Editing a minibinder against ribosomal protein S6 glutaminyl transferase

The target was ribosomal protein S6 glutaminyl transferase: MKRFLSLLGLLSLPVLATAEPTLYGRYETFRLPELGVSLPAKMDTGAWTASLSAKDIKTFERDGDQWVSFRLATEKADDTVFEHRLARISKIKSRSDEGDEDGEDDTPSSAQRPVIEMEVCVGDVSRTIEVNLTDRSHFRYPLLIGAKALRKLDAAVDPREKYVSGSPRC

The starting minibinder, and first working design, was: QDKMDDVSKLEQRRVRKNGESFFRFIAFDKDGNEIEVTEDEFDYYLIELGYGLDYDFPVTDVEEQ

Backbone model:
């Protein structure tokens, strides 16, 4: 009688742990260290590029680079003029009632916004994101965090919550 | 609870008083009566009326004495 002792080795495959996204509320407080301010922000999954409320927005050249100067258009802003290296100009197609564009008119409905790369801090997380500059003083939130920035933050948004990250700590 | 069933209109007011500002959120019932609500209630009504949370609802600026 032949007895074969089969040693059945249990191969345990490593389970890859996946990182969970950081959960934010629909509003969070962001610090912008380069500007020395903290602002309430809307976590706006419906926008692509983040947007910061600014006024007196002017582009200029310095040492072969493109720059933008601006002032914050926020509730508690002082008269500080900020200068920042320009990343790009975004074209925001606005709707027009005009109707008969024959292609030669630089229509005022074609909005252009300077875009800067800016360090932001939410909770204890710091990231450099693209932020366009426009006047948002007629809306509740001076800062929008769009989907591009939310991806950099590895973020999920819980619309039932707000300000769950506390004060920025970066 | 604190939810209105017959909200017809919304307003968000930035009230300026003595160099300070704050938001007041107003819902209007079907008869046009103003009822002050919380930010959370206002945001609920943004969803229920079909605006959504992403919509940039305009601010009405108000001066108070």
């Amino acid at each position: 009688m032949k007895r074969f002792l089969s040693l059945l080795g249990l191969l345990s495959l490593p389970v890859l742990a996946t990182a969970e996204p950081t959960l934010y509320g629909r509003y969070e407080t962001f610090r912008l260290p380069e500007l020395g301010v903290s602002l309430p922000a809307k976590m706006d999954t419906g926008a692509w590029t983040a947007s910061l409320s600014a006024k007196d927005i002017k582009t200029f050249e310095r040492d072969g680079d493109q720059w933008v100067s601006f002032r914050l258009a926020t509730e508690k802003a002082d008269d500080t003029v900020f200068e920042h290296r320009l990343a790009r100009i975004s074209k925001i197609k606005s709707r027009s009632d005009e109707g008969d564009e024959d292609g030669e008119d630089d229509t005022p409905s074609s909005a252009q916004r300077p875009v800067i790369e800016m360090e932001v801090c939410v909770g204890d997380v710091s990231r450099t994101i693209e932020v366009n500059l426009t006047d948002r003083s007629h809306f509740r939130y001076p800062l929008l965090i769009g989907a591009k920035a939310l991806r950099k933050l590895d973020a999920a948004v819980d619309p039932r919550e707000k300000y769950v990250s506390g004060s920025p700590r970066c | 609870q604190d939810k209105m069933d017959d909200v017809s209109k919304l307003e968000q007011r930035r009230v300026r008083k003595n160099g300070e500002s704050f938001f007041r959120f107003i819902a209007f019932d079907k008869d046009g009566n103003e009822i002050e609500v919380t930010e959370d209630e206002f945001d609920y009504y943004l969803i229920e009326l079909g605006y959504g949370l992403d919509y940039d609802f305009p601010v009405t600026d108000v001066e108070e004495q």

However plausible, all structures and binding effects here were computed, not measured.

The first mutant, p.Asp40Tyr, replaced a binder helix aspartate that formed salt bridges with target Arg26 and Lys162. Modeling suggested that it greatly loosened binding. No reliable bound arrangement emerged, perhaps because neutral, bulky tyrosine could not balance those positive charges.

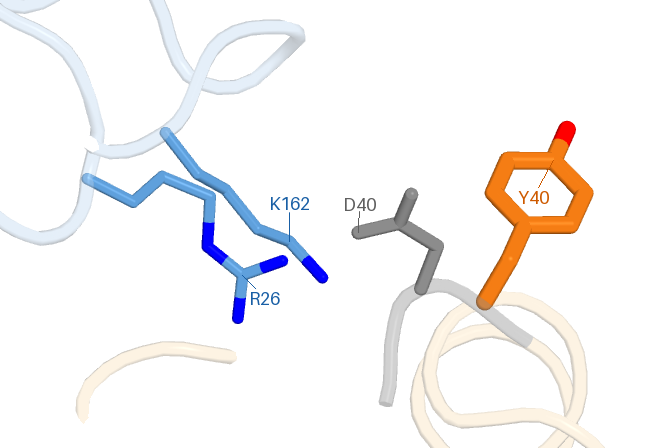
The p.Asp40Tyr edit, with the old side chain gray, the new one orange, and target Arg26 and Lys162 blue. Only one of the repeated predictions is pictured each time, with dashes for its possible hydrogen bonds; the text follows the consensus of the predictions, so the two can differ.

In the binder's second strand, p.Phe23Trp enlarged a ring that rested against target Arg140. The change decreased predicted affinity. Tryptophan still met Arg140, as did binder Gln12, but binder Glu39 no longer lay against target Tyr27. The larger ring may have fitted less comfortably.

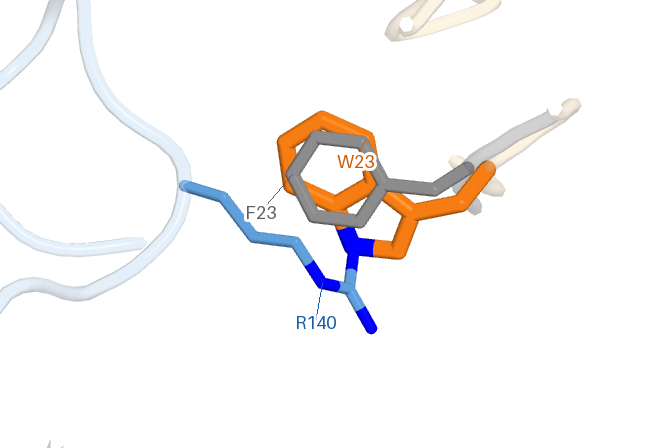
The p.Phe23Trp edit beside target Arg140.

The edit p.Phe23Glu swapped that same ring on target Arg140 for an acid. It was a large predicted loss for binding. Glutamate found no lasting partner, and binder Phe25 also left Arg140, although other binder residues gained contact there. An opposite charge was apparently no substitute for a well-fitted ring.

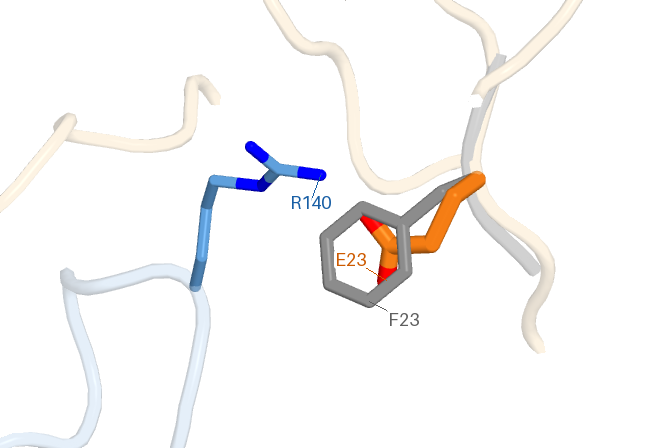
The p.Phe23Glu edit beside target Arg140.

Along the same strand, p.Phe25Asp replaced another ring lying against target Arg140. The modeled complex suggested looser binding than in the working design. Aspartate formed a salt bridge with Arg140, but binder Glu39 lost its contacts with target Tyr27 and Tyr141. The new charge pair probably did not repay the lost packing.

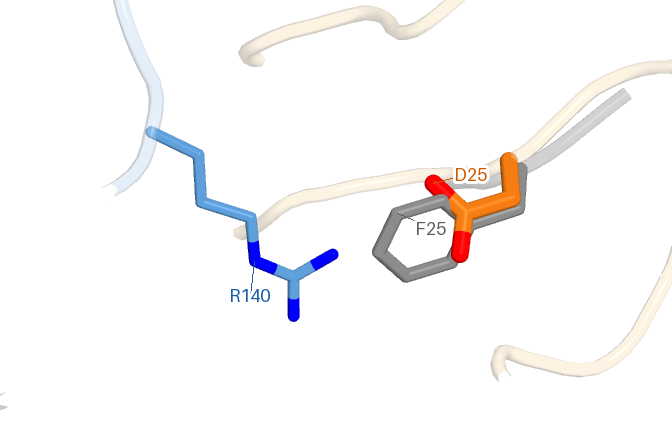
The p.Phe25Asp edit with target Arg140.

The mutant p.Glu39Tyr altered a binder helix glutamate that paired with target Arg140 and Lys162, touched Tyr27 and hydrogen-bonded to Tyr141. Computed affinity fell sharply. The binder could not be placed with confidence, plausibly because it had lost an acid linking several parts of the site.

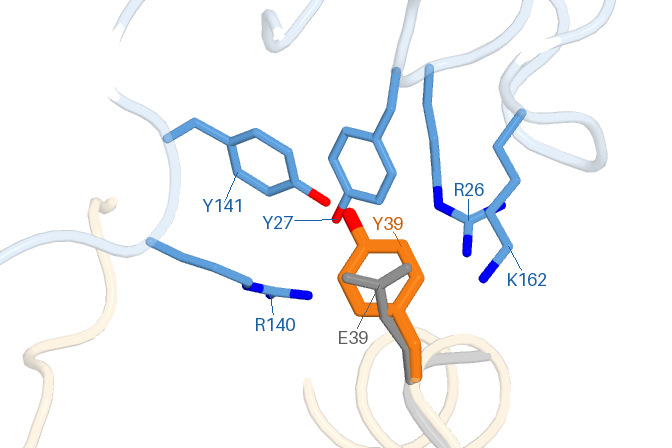
The p.Glu39Tyr mutant overlaid on the earlier pose, with target Tyr27, Arg140, Tyr141 and Lys162.

In the binder's first strand, p.Arg14Tyr replaced an arginine that formed a salt bridge with target Glu75 and a hydrogen bond to the Ser137 backbone. It was a major loss for predicted binding. The complex became uncertain; tyrosine presumably lacked the charge and flexible reach those contacts needed.

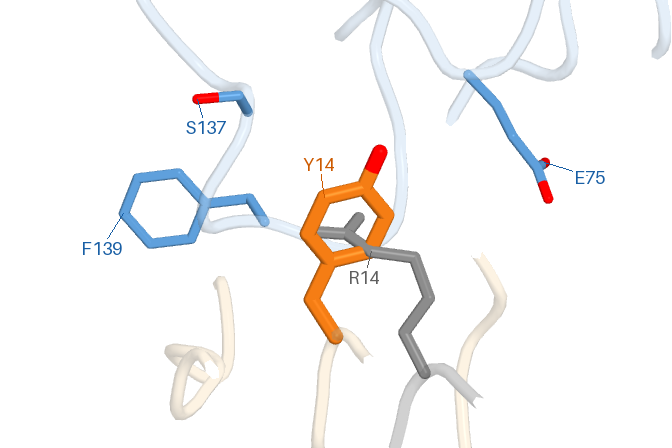
The p.Arg14Tyr edit with target Glu75, Ser137 and Phe139.

Next, p.Glu39Trp revisited the binder glutamate that bridged target Arg140 and Lys162. Modeling pointed to much looser binding, with no dependable pose. As with tyrosine, a large neutral ring seemed unable to stand in for the acid.

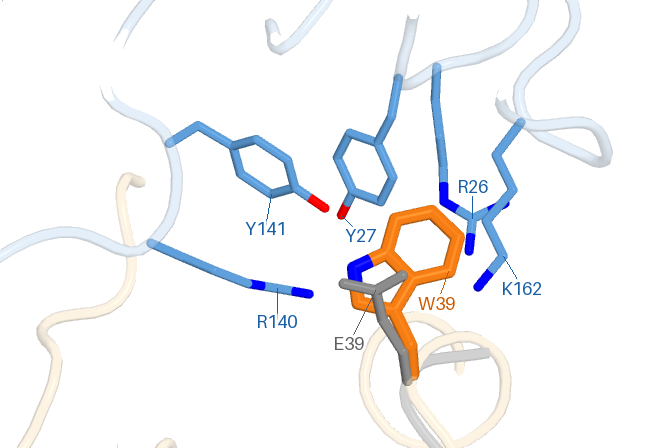
The p.Glu39Trp mutant overlaid on the earlier pose, with target Tyr27, Arg140, Tyr141 and Lys162.

The edit p.Gln12Ile replaced a glutamine in the binder's first strand that hydrogen-bonded to target Arg140. It increased predicted affinity, and this mutant became the working design. Isoleucine nestled against Arg140, and binder Phe42 and Val59 now did too. Despite its charge, arginine has a hydrocarbon stem and flat faces, which likely suited these nonpolar neighbors.

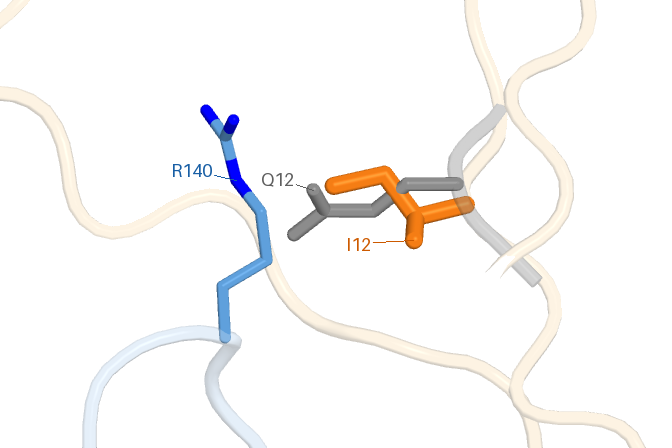
The p.Gln12Ile edit beside target Arg140.

In the binder's closing loop, p.Val59Asn replaced a valine that touched target His138, Phe139 and Arg140 and shared a backbone hydrogen bond with His138. It was a heavy loss for modeled binding. Asparagine kept the His138 and Phe139 contacts and added a hydrogen bond to the Phe139 backbone, but left Arg140. Stripping water from a polar amide may have cost more than that bond returned.

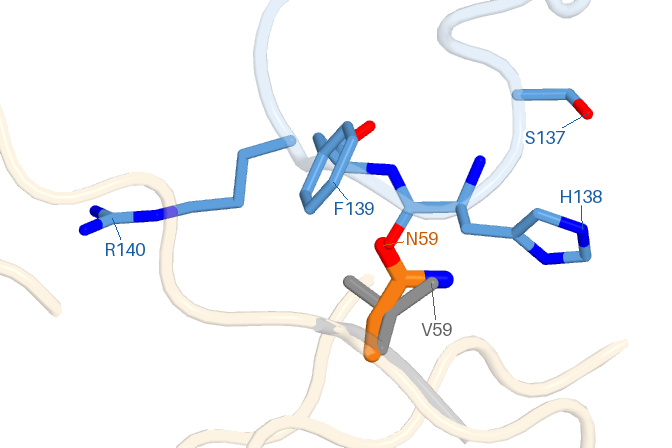
The p.Val59Asn edit with target His138, Phe139 and Arg140.

The mutant p.Asp43Lys reversed the charge of a binder helix residue that paired with target Arg26 and Arg140 and hydrogen-bonded to Tyr27. The prediction was far looser binding than in the working design. No trustworthy complex resulted, probably because lysine removed the salt bridges and repelled the arginines.

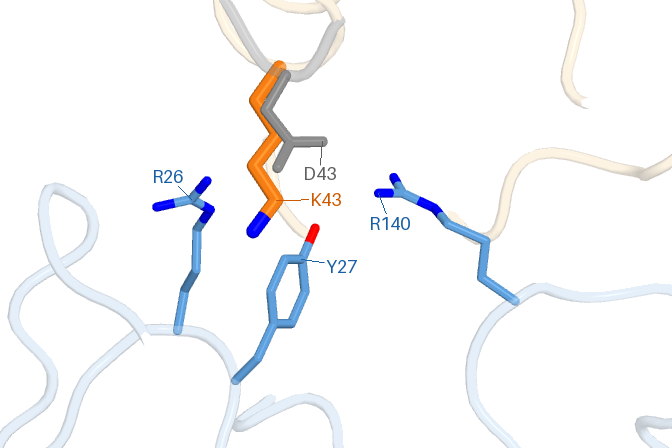
The p.Asp43Lys mutant overlaid on the earlier pose, with target Arg26, Tyr27 and Arg140.

One turn along the helix, p.Leu46Glu replaced a leucine that only grazed target Arg140. The change lowered computed affinity. Glutamate formed salt bridges with target Arg26 and Arg140 and a hydrogen bond to Tyr27. However, binder Phe23 and Phe25 came off Arg140, and binder Arg16 lost target Glu75, suggesting that the new contacts displaced more valuable ones.

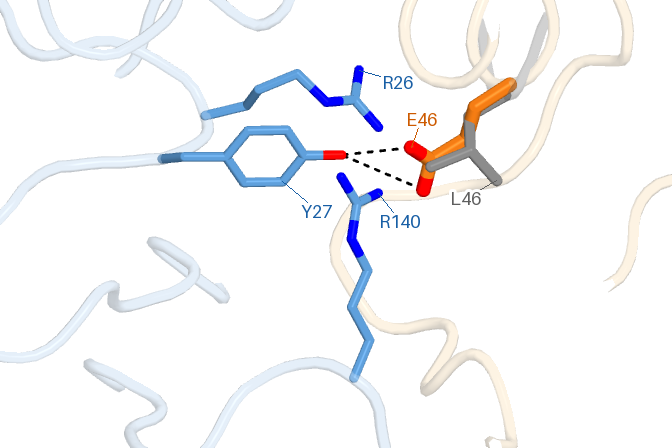
The p.Leu46Glu edit, with the old binder overlaid on the new pose, near target Arg26, Tyr27 and Arg140.

With Ile12 now in the binder, p.Phe23Trp again enlarged the ring resting on target Arg140. It was a large predicted loss for binding. Tryptophan still lay against Arg140, and the contacts did not explain the drop.

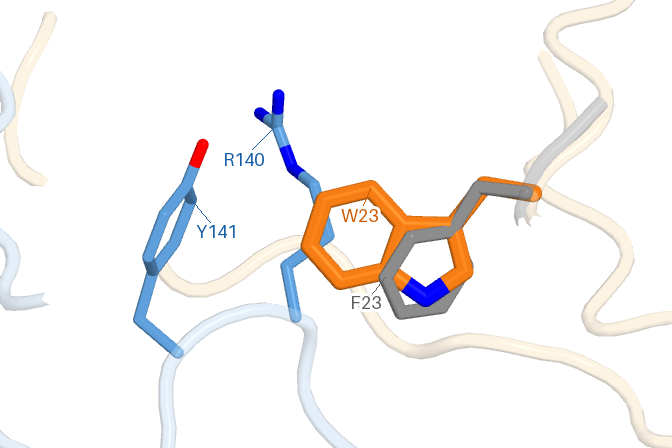
The p.Phe23Trp edit with target Arg140 and Tyr141.

The edit p.Asp43Leu put a nonpolar side chain where the binder's aspartate engaged target Arg26, Tyr27 and Arg140. The modeled complex suggested much weaker binding. Leucine merely brushed Arg26, while binder Asp40 lost target Lys162 and binder Phe42 left Arg140. Together with the lysine mutant, this implied that the position needed its negative charge.

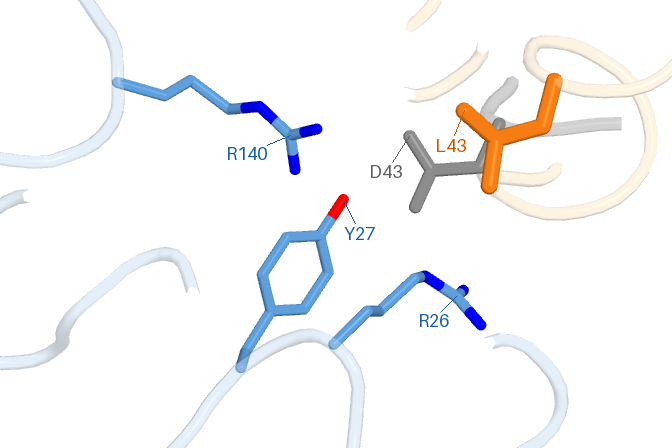
The p.Asp43Leu edit with target Arg26, Tyr27 and Arg140.

In the binder's loop, p.Asp54Ser replaced an aspartate that sat near target Asp44 and hydrogen-bonded through its backbone to target Lys42. Predicted affinity rose, and the edit joined Ile12 in the working design. Serine kept the backbone bond and added a hydrogen bond to Asp44, while the backbone of binder Leu53 also engaged Lys42. A small hydroxyl had likely turned repulsion between acids into attraction.

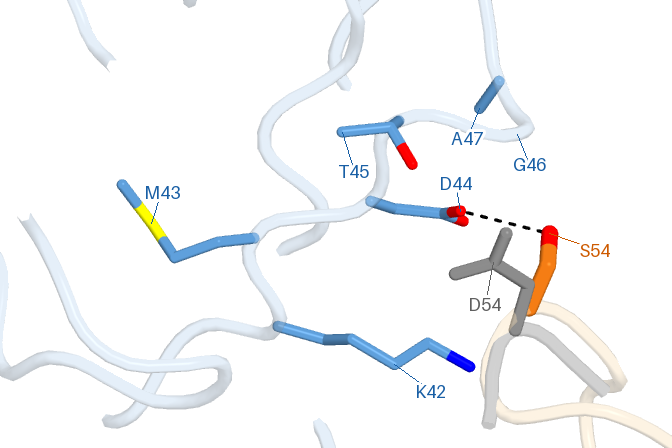
The p.Asp54Ser edit with target Lys42, Asp44 and their neighbors.

Further along the loop, p.Phe57Gln replaced a ring that only skimmed target His138, Phe139 and Arg140. It was a loss for computed binding. The glutamine lay against Arg140 and hydrogen-bonded to it through both backbone and side chain. Yet binder Phe42 left Arg140, and binder Glu39 lost target Tyr27 and Tyr141, so the loop may have gained at the helix's expense.

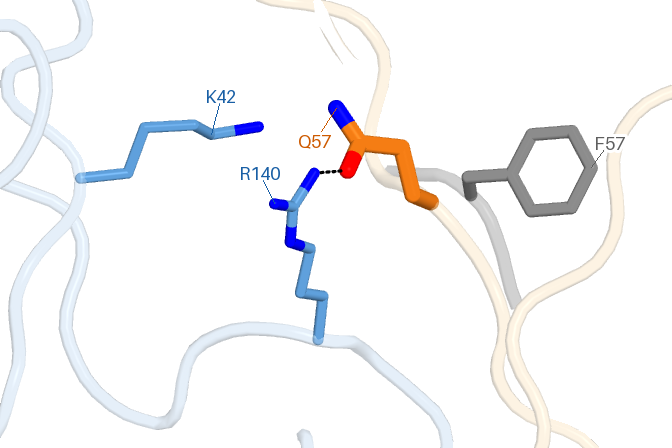
The p.Phe57Gln edit with target Lys42 and Arg140.

The mutant p.Lys9Tyr altered a lysine in the binder's first strand that had no persistent target contact. Modeling suggested essentially unchanged binding, and the edit was not kept. Tyrosine found no partner either, presumably because the position lay outside the interface.

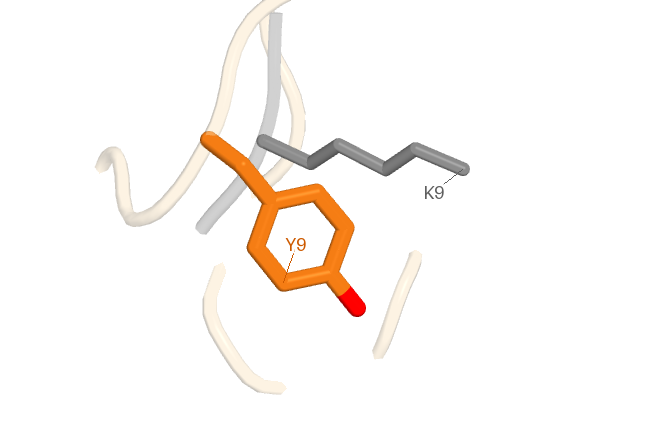
The p.Lys9Tyr edit, with no target residue close enough to draw.

The best design carried p.Gln12Ile and p.Asp54Ser, had a confidently modeled interface, and was predicted to bind far better than the start: QDKMDDVSKLEIRRVRKNGESFFRFIAFDKDGNEIEVTEDEFDYYLIELGYGLSYDFPVTDVEEQ

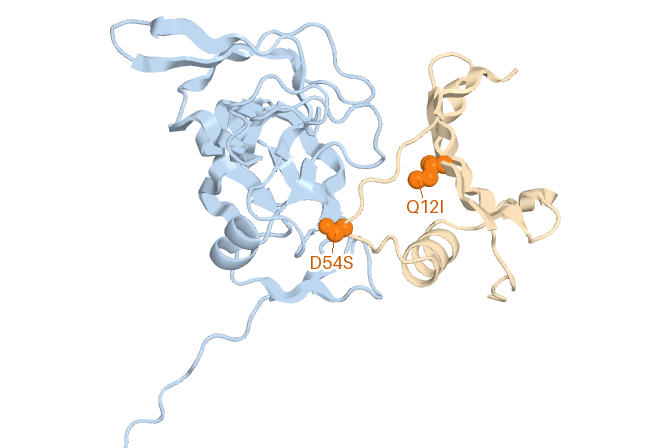
The final complex, with the target pale blue, the binder pale orange, and the changed side chains Ile12 and Ser54 as orange spheres.

Overall, the predictions favored a binder that surrounded target Arg140 with nonpolar side chains: Ile12, Val59 and phenylalanines at 23, 25 and 42. They favored acids at binder positions 39, 40 and 43, facing the basic patch of target Arg26, Arg140 and Lys162, and arginine at 14 for target Glu75, which binder Arg16 and Ser21 also contacted. In the loop, the backbone of binder residues 53 to 55 held target Lys42, binder Asp56 paired with target Lys42 and Arg136, and a small neutral hydroxyl at 54 suited target Asp44.

The predictions disfavored removing the charges at binder positions 14, 39, 40 and 43, enlarging the ring at 23, making 23, 25 or 59 polar, and leaving an acid beside target Asp44. They also disfavored new salt bridges or hydrogen bonds that came at the cost of existing packing, as at binder positions 46 and 57.